# Designing a nanobody against DNA-3-methyladenine glycosylase II

The target is DNA-3-methyladenine glycosylase II from Actinomycetes.

Target sequence: MTATATAAHAYLADSEPVFARLIDTYGPQNPFAWHDGGRTGSSRFAAMVLHIVGQRTSALAGFTLFDRIADATGGIPSAEGVLGLGADRLRGFGLPQTKTQCLLDFAHAQTTGSIDVEAMDKDDDTTVLEALTAIRGIGRWSAQAFLMRQLHRPDVLPPEDMGIRQAVAQEWRRAQPPTAGEVRSAAEAWSPYRSYASALLWRSLKPVGELSDPKARALEHLAQQTGTPEARRARRARP

Starting nanobody, numbered sequentially along the chain: QVQLQESGGGLVQPGGSLRLSCAASGTTFSLGAMGWYRQAPGKERELVASITRRGNTEYAESVEGRFTISRDNVKNTLYLQMNSLKPEDTAMYYCRDYFHKSWGQGTQVTVSS

The predicted pose of the binder on its target:
Amino acid sequence: MTATATAAHAYLADSEPVFARLIDTYGPQNPFAWHDGGRTGSSRFAAMVLHIVGQRTSALAGFTLFDRIADATGGIPSAEGVLGLGADRLRGFGLPQTKTQCLLDFAHAQTTGSIDVEAMDKDDDTTVLEALTAIRGIGRWSAQAFLMRQLHRPDVLPPEDMGIRQAVAQEWRRAQPPTAGEVRSAAEAWSPYRSYASALLWRSLKPVGELSDPKARALEHLAQQTGTPEARRARRARP
Amino acid sequence: QVQLQESGGGLVQPGGSLRLSCAASGTTFSLGAMGWYRQAPGKERELVASITRRGNTEYAESVEGRFTISRDNVKNTLYLQMNSLKPEDTAMYYCRDYFHKSWGQGTQVTVSS
Repeated sequence: MTATATAAHAYLADSEPVFARLIDTYGPQNPFAWHDGGRTGSSRFAAMVLHIVGQRTSALAGFTLFDRIADATGGIPSAEGVLGLGADRLRGFGLPQTKTQCLLDFAHAQTTGSIDVEAMDKDDDTTVLEALTAIRGIGRWSAQAFLMRQLHRPDVLPPEDMGIRQAVAQEWRRAQPPTAGEVRSAAEAWSPYRSYASALLWRSLKPVGELSDPKARALEHLAQQTGTPEARRARRARP
Repeated sequence: QVQLQESGGGLVQPGGSLRLSCAASGTTFSLGAMGWYRQAPGKERELVASITRRGNTEYAESVEGRFTISRDNVKNTLYLQMNSLKPEDTAMYYCRDYFHKSWGQGTQVTVSS
């Protein structure tokens, strides 16, 4: 665990008794873990493609769509490769029109340099969030996930996230989930380590011994399926 | 390395009060977050109250409004003021140091007429 992670958990435990208890129960959490199954390598562009195709769907469906794009581009998707596929091929993979246009707009912005997700280390969190969400179809949650998973920013908490709101209700024993505004206000006290607070809250939604990250669960499921000859034959038989 | 010693338990009538103390020794710096837990016979150990280094608190629903956790950072001592005691509060009460992951040996609280 890094010096920053140690400081973050100590700060949260000193400030909030709920976090002290969650750390005692679940151990320290890594908000920066990226459970992509090796799909995106070091490419932040490809990581954002995975975020986009996974919006409002299951992690497993997101992996399936990503894999079709990766196969068609011959490897980890580049902005040029995605543009070269075009709208008809992307829709043919099962992407709805809005995600198709979003991917093409994002890839175009990357190739022209109007955005450069590979070079955002010096940009502050607000600048990154605004640049990404300016692309129609990139949701705020995907941009916040990118800040955490790709840029390793320590101070990200998405107050609209249903998991965060449910965890706050659960752990502070509230009769009803707080509003996003109430979460945003309470979370001010957790700055500058709100990413670690987010990870602890997400972790609290599953019992000890269960994976909490939806992508991690999807990878576990896929690993079990690829081990059987019947499952492999069924996948190859499908167009 | 950190040793915790609870005291202040005993027998009390319903509606009565007790004040538990937990003295910590064997550390060269102030304690972090701490908590009081309890275990009745045949039940799992459960959180009663916890307090951060900065004094922020949480309480189990069953004791909220009746119990008050506090700490003295100079003496490295944790307290639990228990008012309006009920027979359901009968348990062995344990002090927990979250940072050192240490438990005390416990102090018995018995509420009966």

All structures and binding outcomes here are computed predictions, not measurements.

## 1. What do Glu58Trp and Tyr59Asp do?

Predicted binding is weaker, so the starting design remains the parent, the best design so far. Its CDR2 residue Glu58 lies against target Pro17 and Val18 and forms a salt bridge with Arg21, while Tyr59 grazes target Arg173. The mutant cannot be placed reliably. Tryptophan cannot keep the salt bridge, but either change could be responsible.

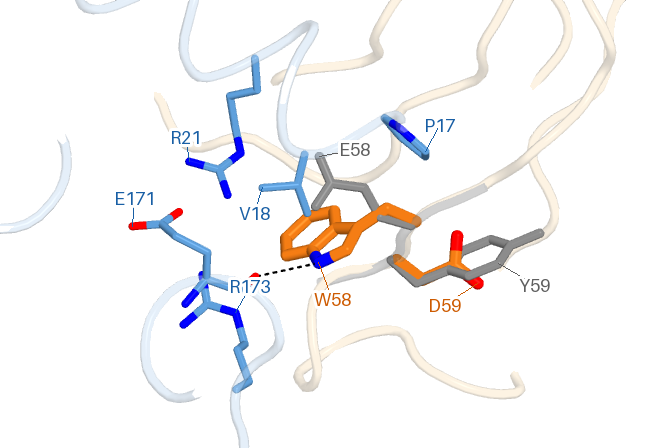
Glu58Trp and Tyr59Asp near Arg21 and Arg173, with old side chains gray, new ones orange and target residues blue. These views use one predicted model apiece and draw its polar contacts as dashes; some don't hold up in repeat predictions, and the text doesn't count them.

## 2. How does Asn56Ser with Phe99Gln fare?

This mutant outperforms the parent in silico, and both changes carry forward. In CDR2, Asn56 hydrogen-bonds to the backbone of target Ser15, whereas the smaller serine rests against target Pro17. Position 99, in CDR3, makes no lasting contact in either form. Neither change can be credited alone.

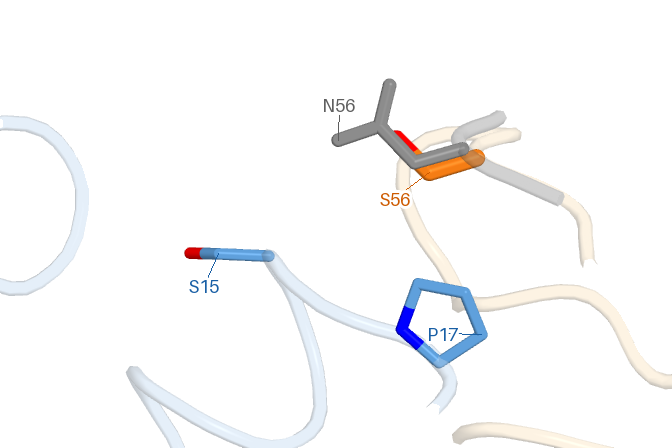
Asn56Ser beside target Ser15 and Pro17.

## 3. What follows from Phe29Glu and Arg54Lys?

The modelled interaction gets stronger, making this mutant the parent. Position 29, in CDR1, has no stable target contact before or after. In CDR2, Arg54 touches target Asp14 and hydrogen-bonds to Ser15, while lysine only brushes them. These contacts do not explain the gain.

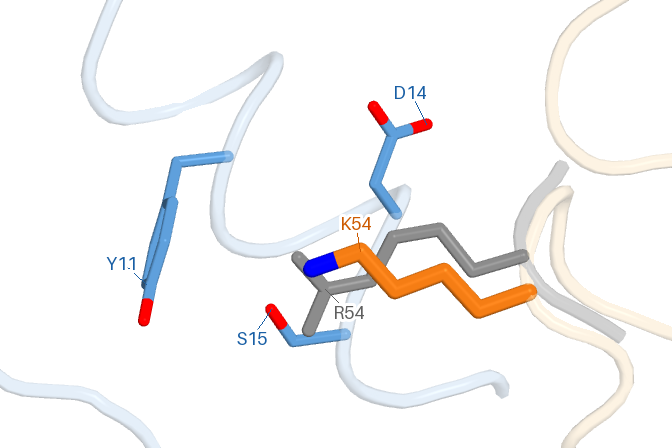
Arg54Lys near target Tyr11, Asp14 and Ser15.

## 4. What happens with Ser56Asn and Gln99Phe?

Restoring these starting residues is predicted to weaken binding, so Ser56 and Gln99 stay. Asn56 regains its hydrogen bond to the backbone of target Ser15 and also touches Pro17, while Phe99 finds no regular partner. An added hydrogen bond evidently does not guarantee a better design.

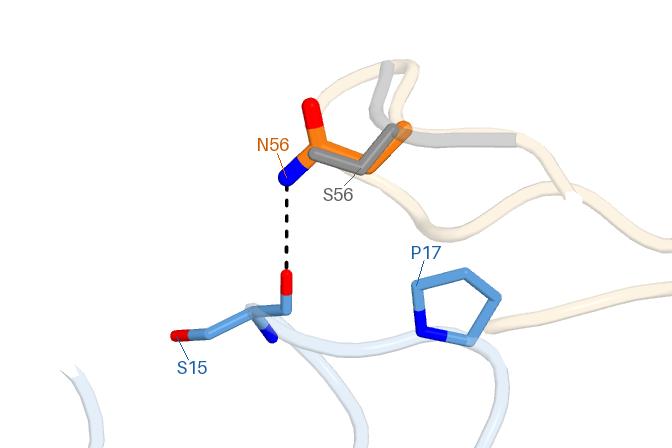
Ser56Asn beside target Ser15 and Pro17.

## 5. How do Ala33Ile and Arg53Asn affect the design?

The mutant scores far below the parent and is dropped. In the parent, Ala33 of CDR1 lightly touches target Ala13 and Ala20, and Arg53 of CDR2 forms a salt bridge with target Asp14. No dependable arrangement emerges for the mutant. Isoleucine may crowd the helical surface, and neutral asparagine cannot replace the charge pair.

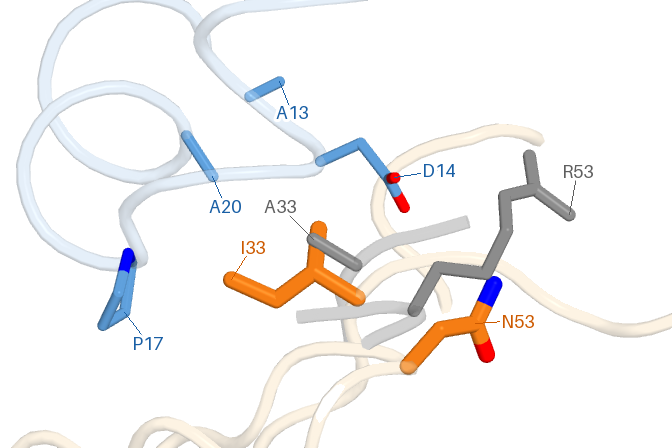
Ala33Ile and Arg53Asn near target Ala13, Asp14 and Ala20.

## 6. What about Ala33Tyr with Tyr59Met?

Predicted binding is much weaker, and the parent stands. Ala33 sits just within reach of target Ala13 and Ala20, and Tyr59 hydrogen-bonds through its backbone to target Arg173. The mutant's placement is uncertain. Methionine could in principle keep a backbone bond, so crowding at position 33 is plausible, though neither bulky replacement there is tested alone.

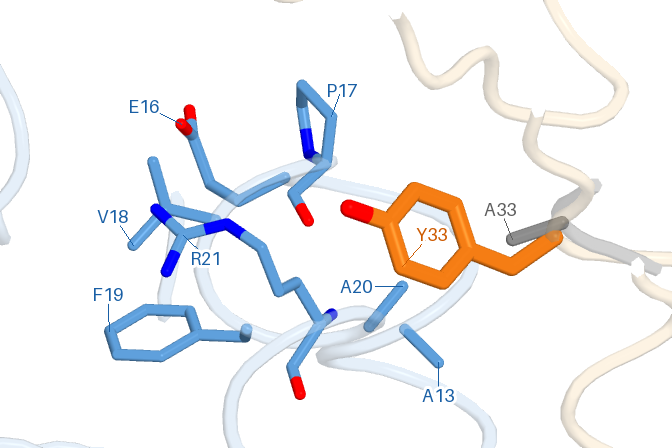
Ala33Tyr laid onto the parent's pose, near target Ala13, Pro17 and Ala20.

## 7. What do Thr28Ile and Glu29Ser do?

Predicted binding is about the same, and the parent is kept. Neither CDR1 position holds on to the target before or after, although framework Glu61 gains a contact with target Arg173. The negative charge at position 29 appears dispensable.

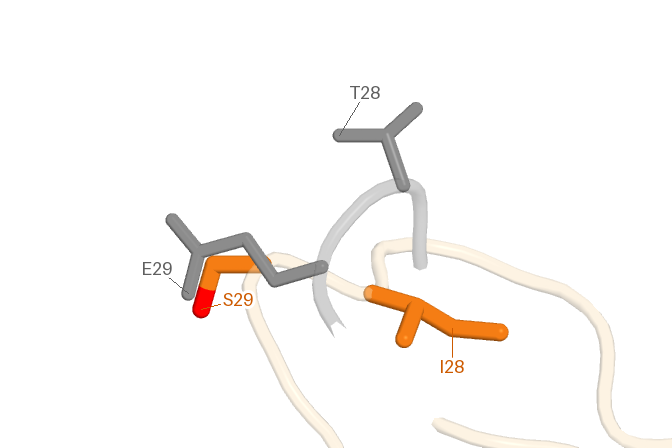
Thr28Ile and Glu29Ser, with the parent laid onto the mutant's pose and no target residue close enough to draw.

## 8. How does Glu58Leu fare?

It underperforms in silico by a wide margin and is discarded. Glu58 meets target Pro17, Val18 and Arg21, whereas the mutant has no trustworthy bound position. Leucine offers a nonpolar surface but cannot pair with arginine, which suggests that the negative charge matters here.

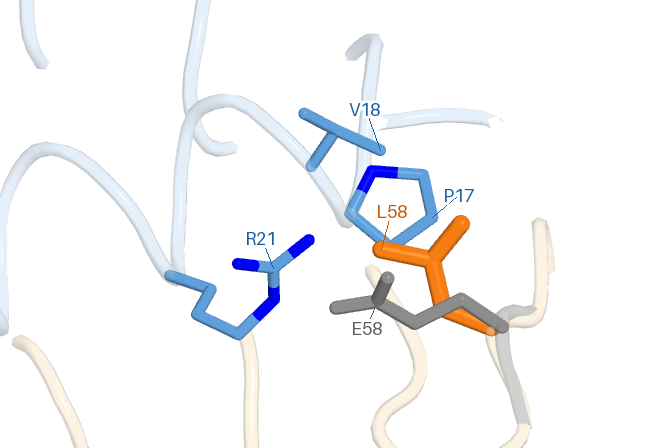
Glu58Leu laid onto the parent's pose, beside target Pro17, Val18 and Arg21.

## 9. What follows from Lys54Arg?

The mutant scores about level with the parent, so Lys54 stays. Lysine skims target Asp14 and Ser15, while arginine sits more firmly against Asp14. Elsewhere, binder Lys101 gains a salt bridge with target Asp24. Together with mutant 7, this hints that the gain in mutant 3 comes from removing Phe29.

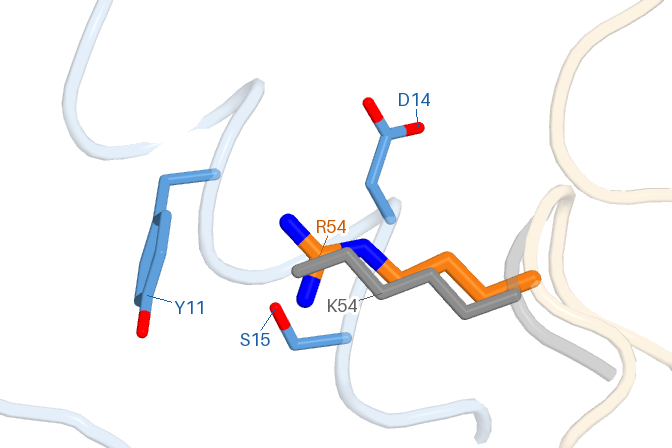
Lys54Arg near target Tyr11, Asp14 and Ser15.

## 10. What happens with Thr52Ile?

This CDR2 change is predicted to strengthen binding and joins the parent. Threonine hydrogen-bonds to the backbone of target Asp14 and touches Asp14, Glu16 and Pro17. Isoleucine gives up that bond and lies along Ser15, Glu16 and Pro17, where its larger nonpolar surface may suit the proline ring. Binder Lys54 settles against target Ser15, while Arg53 loses its close packing with target Asp14 but keeps the salt bridge.

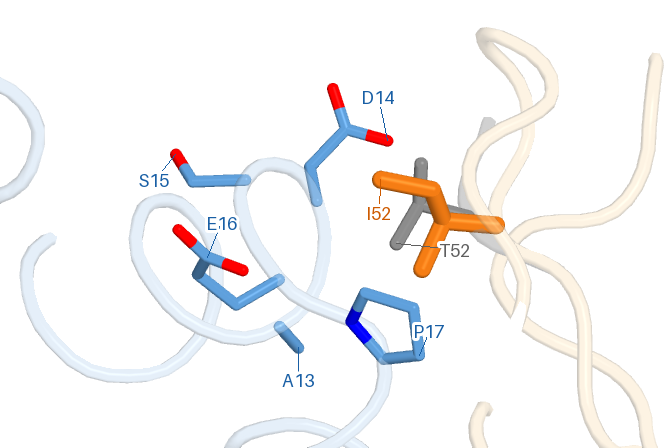
Thr52Ile beside the target stretch from Ala13 to Pro17.

## 11. How do Ser56Trp and Glu58Val affect the design?

The modelled interaction gets much weaker, and neither change is kept. Both parent residues touch target Pro17, and Glu58 also pairs with target Arg21. The mutant's contacts cannot be established. Valine removes the charge, as leucine does, and tryptophan may be too large to replace serine.

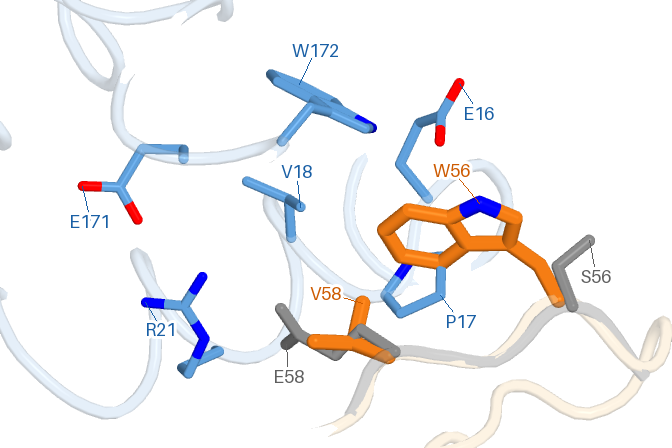
Ser56Trp and Glu58Val laid onto the parent's pose, near target Pro17, Val18 and Arg21.

## 12. What about Ser50Gly with Ser56Ile?

This pair scores far below the parent and is dropped. Ser50, in CDR2, has a faint contact with target Pro17 that glycine lacks, while Ile56 touches Pro17 as serine does. Binder Arg53 loses its salt bridge with target Asp14, and Lys54 its contact with target Ser15. Glycine's flexibility or isoleucine's bulk may be shifting the loop.

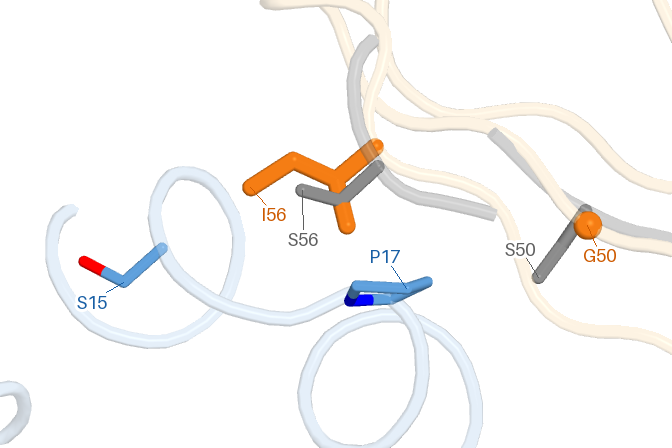
Ser56Ile and Ser50Gly near target Ser15 and Pro17.

## 13. What do Ile52Val and Arg96Asn do?

Predicted binding is far weaker, leaving the parent in place. Ile52 covers target Ser15 through Pro17, and Arg96 in CDR3 forms a salt bridge with target Asp24. Where the mutant sits is unclear. Valine trims the nonpolar surface and asparagine removes the charge, so either or both may account for the loss.

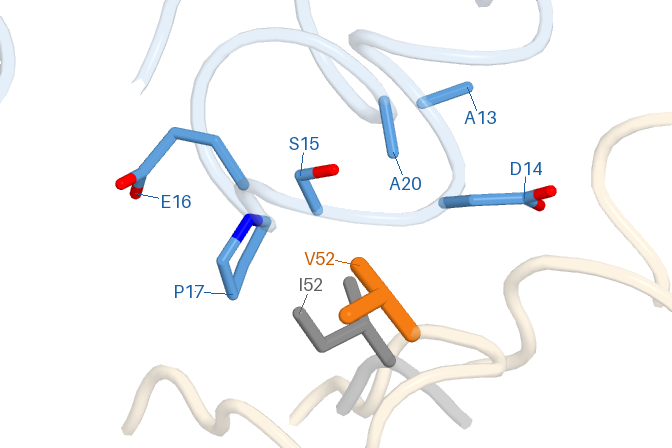
Ile52Val near target Ser15, Glu16 and Pro17.

## 14. How does Glu58Asp fare?

The mutant underperforms in silico, so Glu58 stays. Aspartate keeps the salt bridge with target Arg21 and adds one with Arg173, but of glutamate's snug contacts with Pro17, Val18 and Arg21, only Pro17 remains. Binder Lys101 gains a salt bridge with target Asp24, and Lys54 loses its contact with target Ser15. Charge alone seems insufficient, and glutamate's extra length probably helps.

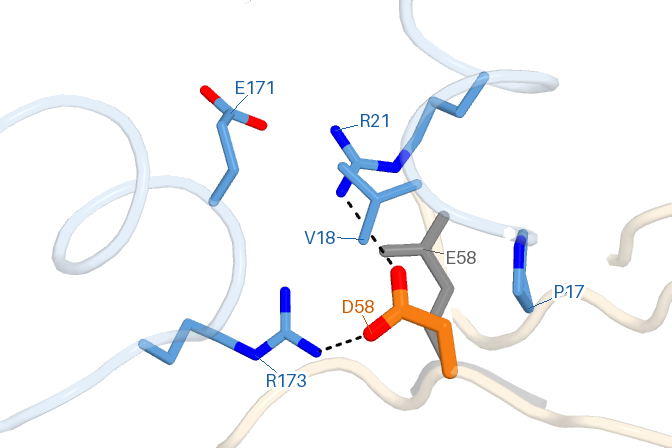
Glu58Asp near target Pro17, Val18, Arg21 and Arg173.

## The resulting design

The best design carries Phe29Glu, Thr52Ile, Arg54Lys, Asn56Ser and Phe99Gln. It scores far above the starting nanobody, and its interface is modelled with confidence.

Final sequence: QVQLQESGGGLVQPGGSLRLSCAASGTTESLGAMGWYRQAPGKERELVASIIRKGSTEYAESVEGRFTISRDNVKNTLYLQMNSLKPEDTAMYYCRDYQHKSWGQGTQVTVSS

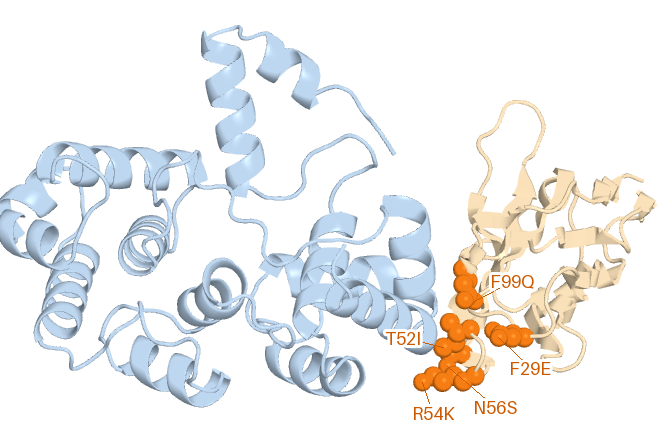
The whole final complex, with the target pale blue, the binder pale orange and side chains that differ from the start as orange spheres.

The predictions favor a CDR2 that fits closely around target Pro17, flanked by charge pairs. The clearest preferences, each from single changes, are nonpolar isoleucine over threonine at binder position 52, and glutamate at 58, with the charge and length to suit target Arg21. Binder Arg53 and Arg96 supply positive charges for target Asp14 and Asp24, and small residues appear to suit binder positions 33 and 56, though this evidence comes from paired changes.

Around that core, binder Leu47 and Tyr98 lie against the target helix near Arg21, while binder Tyr59, Glu61 and Glu64 engage target Arg173. Binder position 54 accepts lysine or arginine. The predictions argue against shortening or neutralizing Glu58 and, less directly, against removing Arg53 or Arg96, adding bulk at 33 or 56, or placing glycine at 50.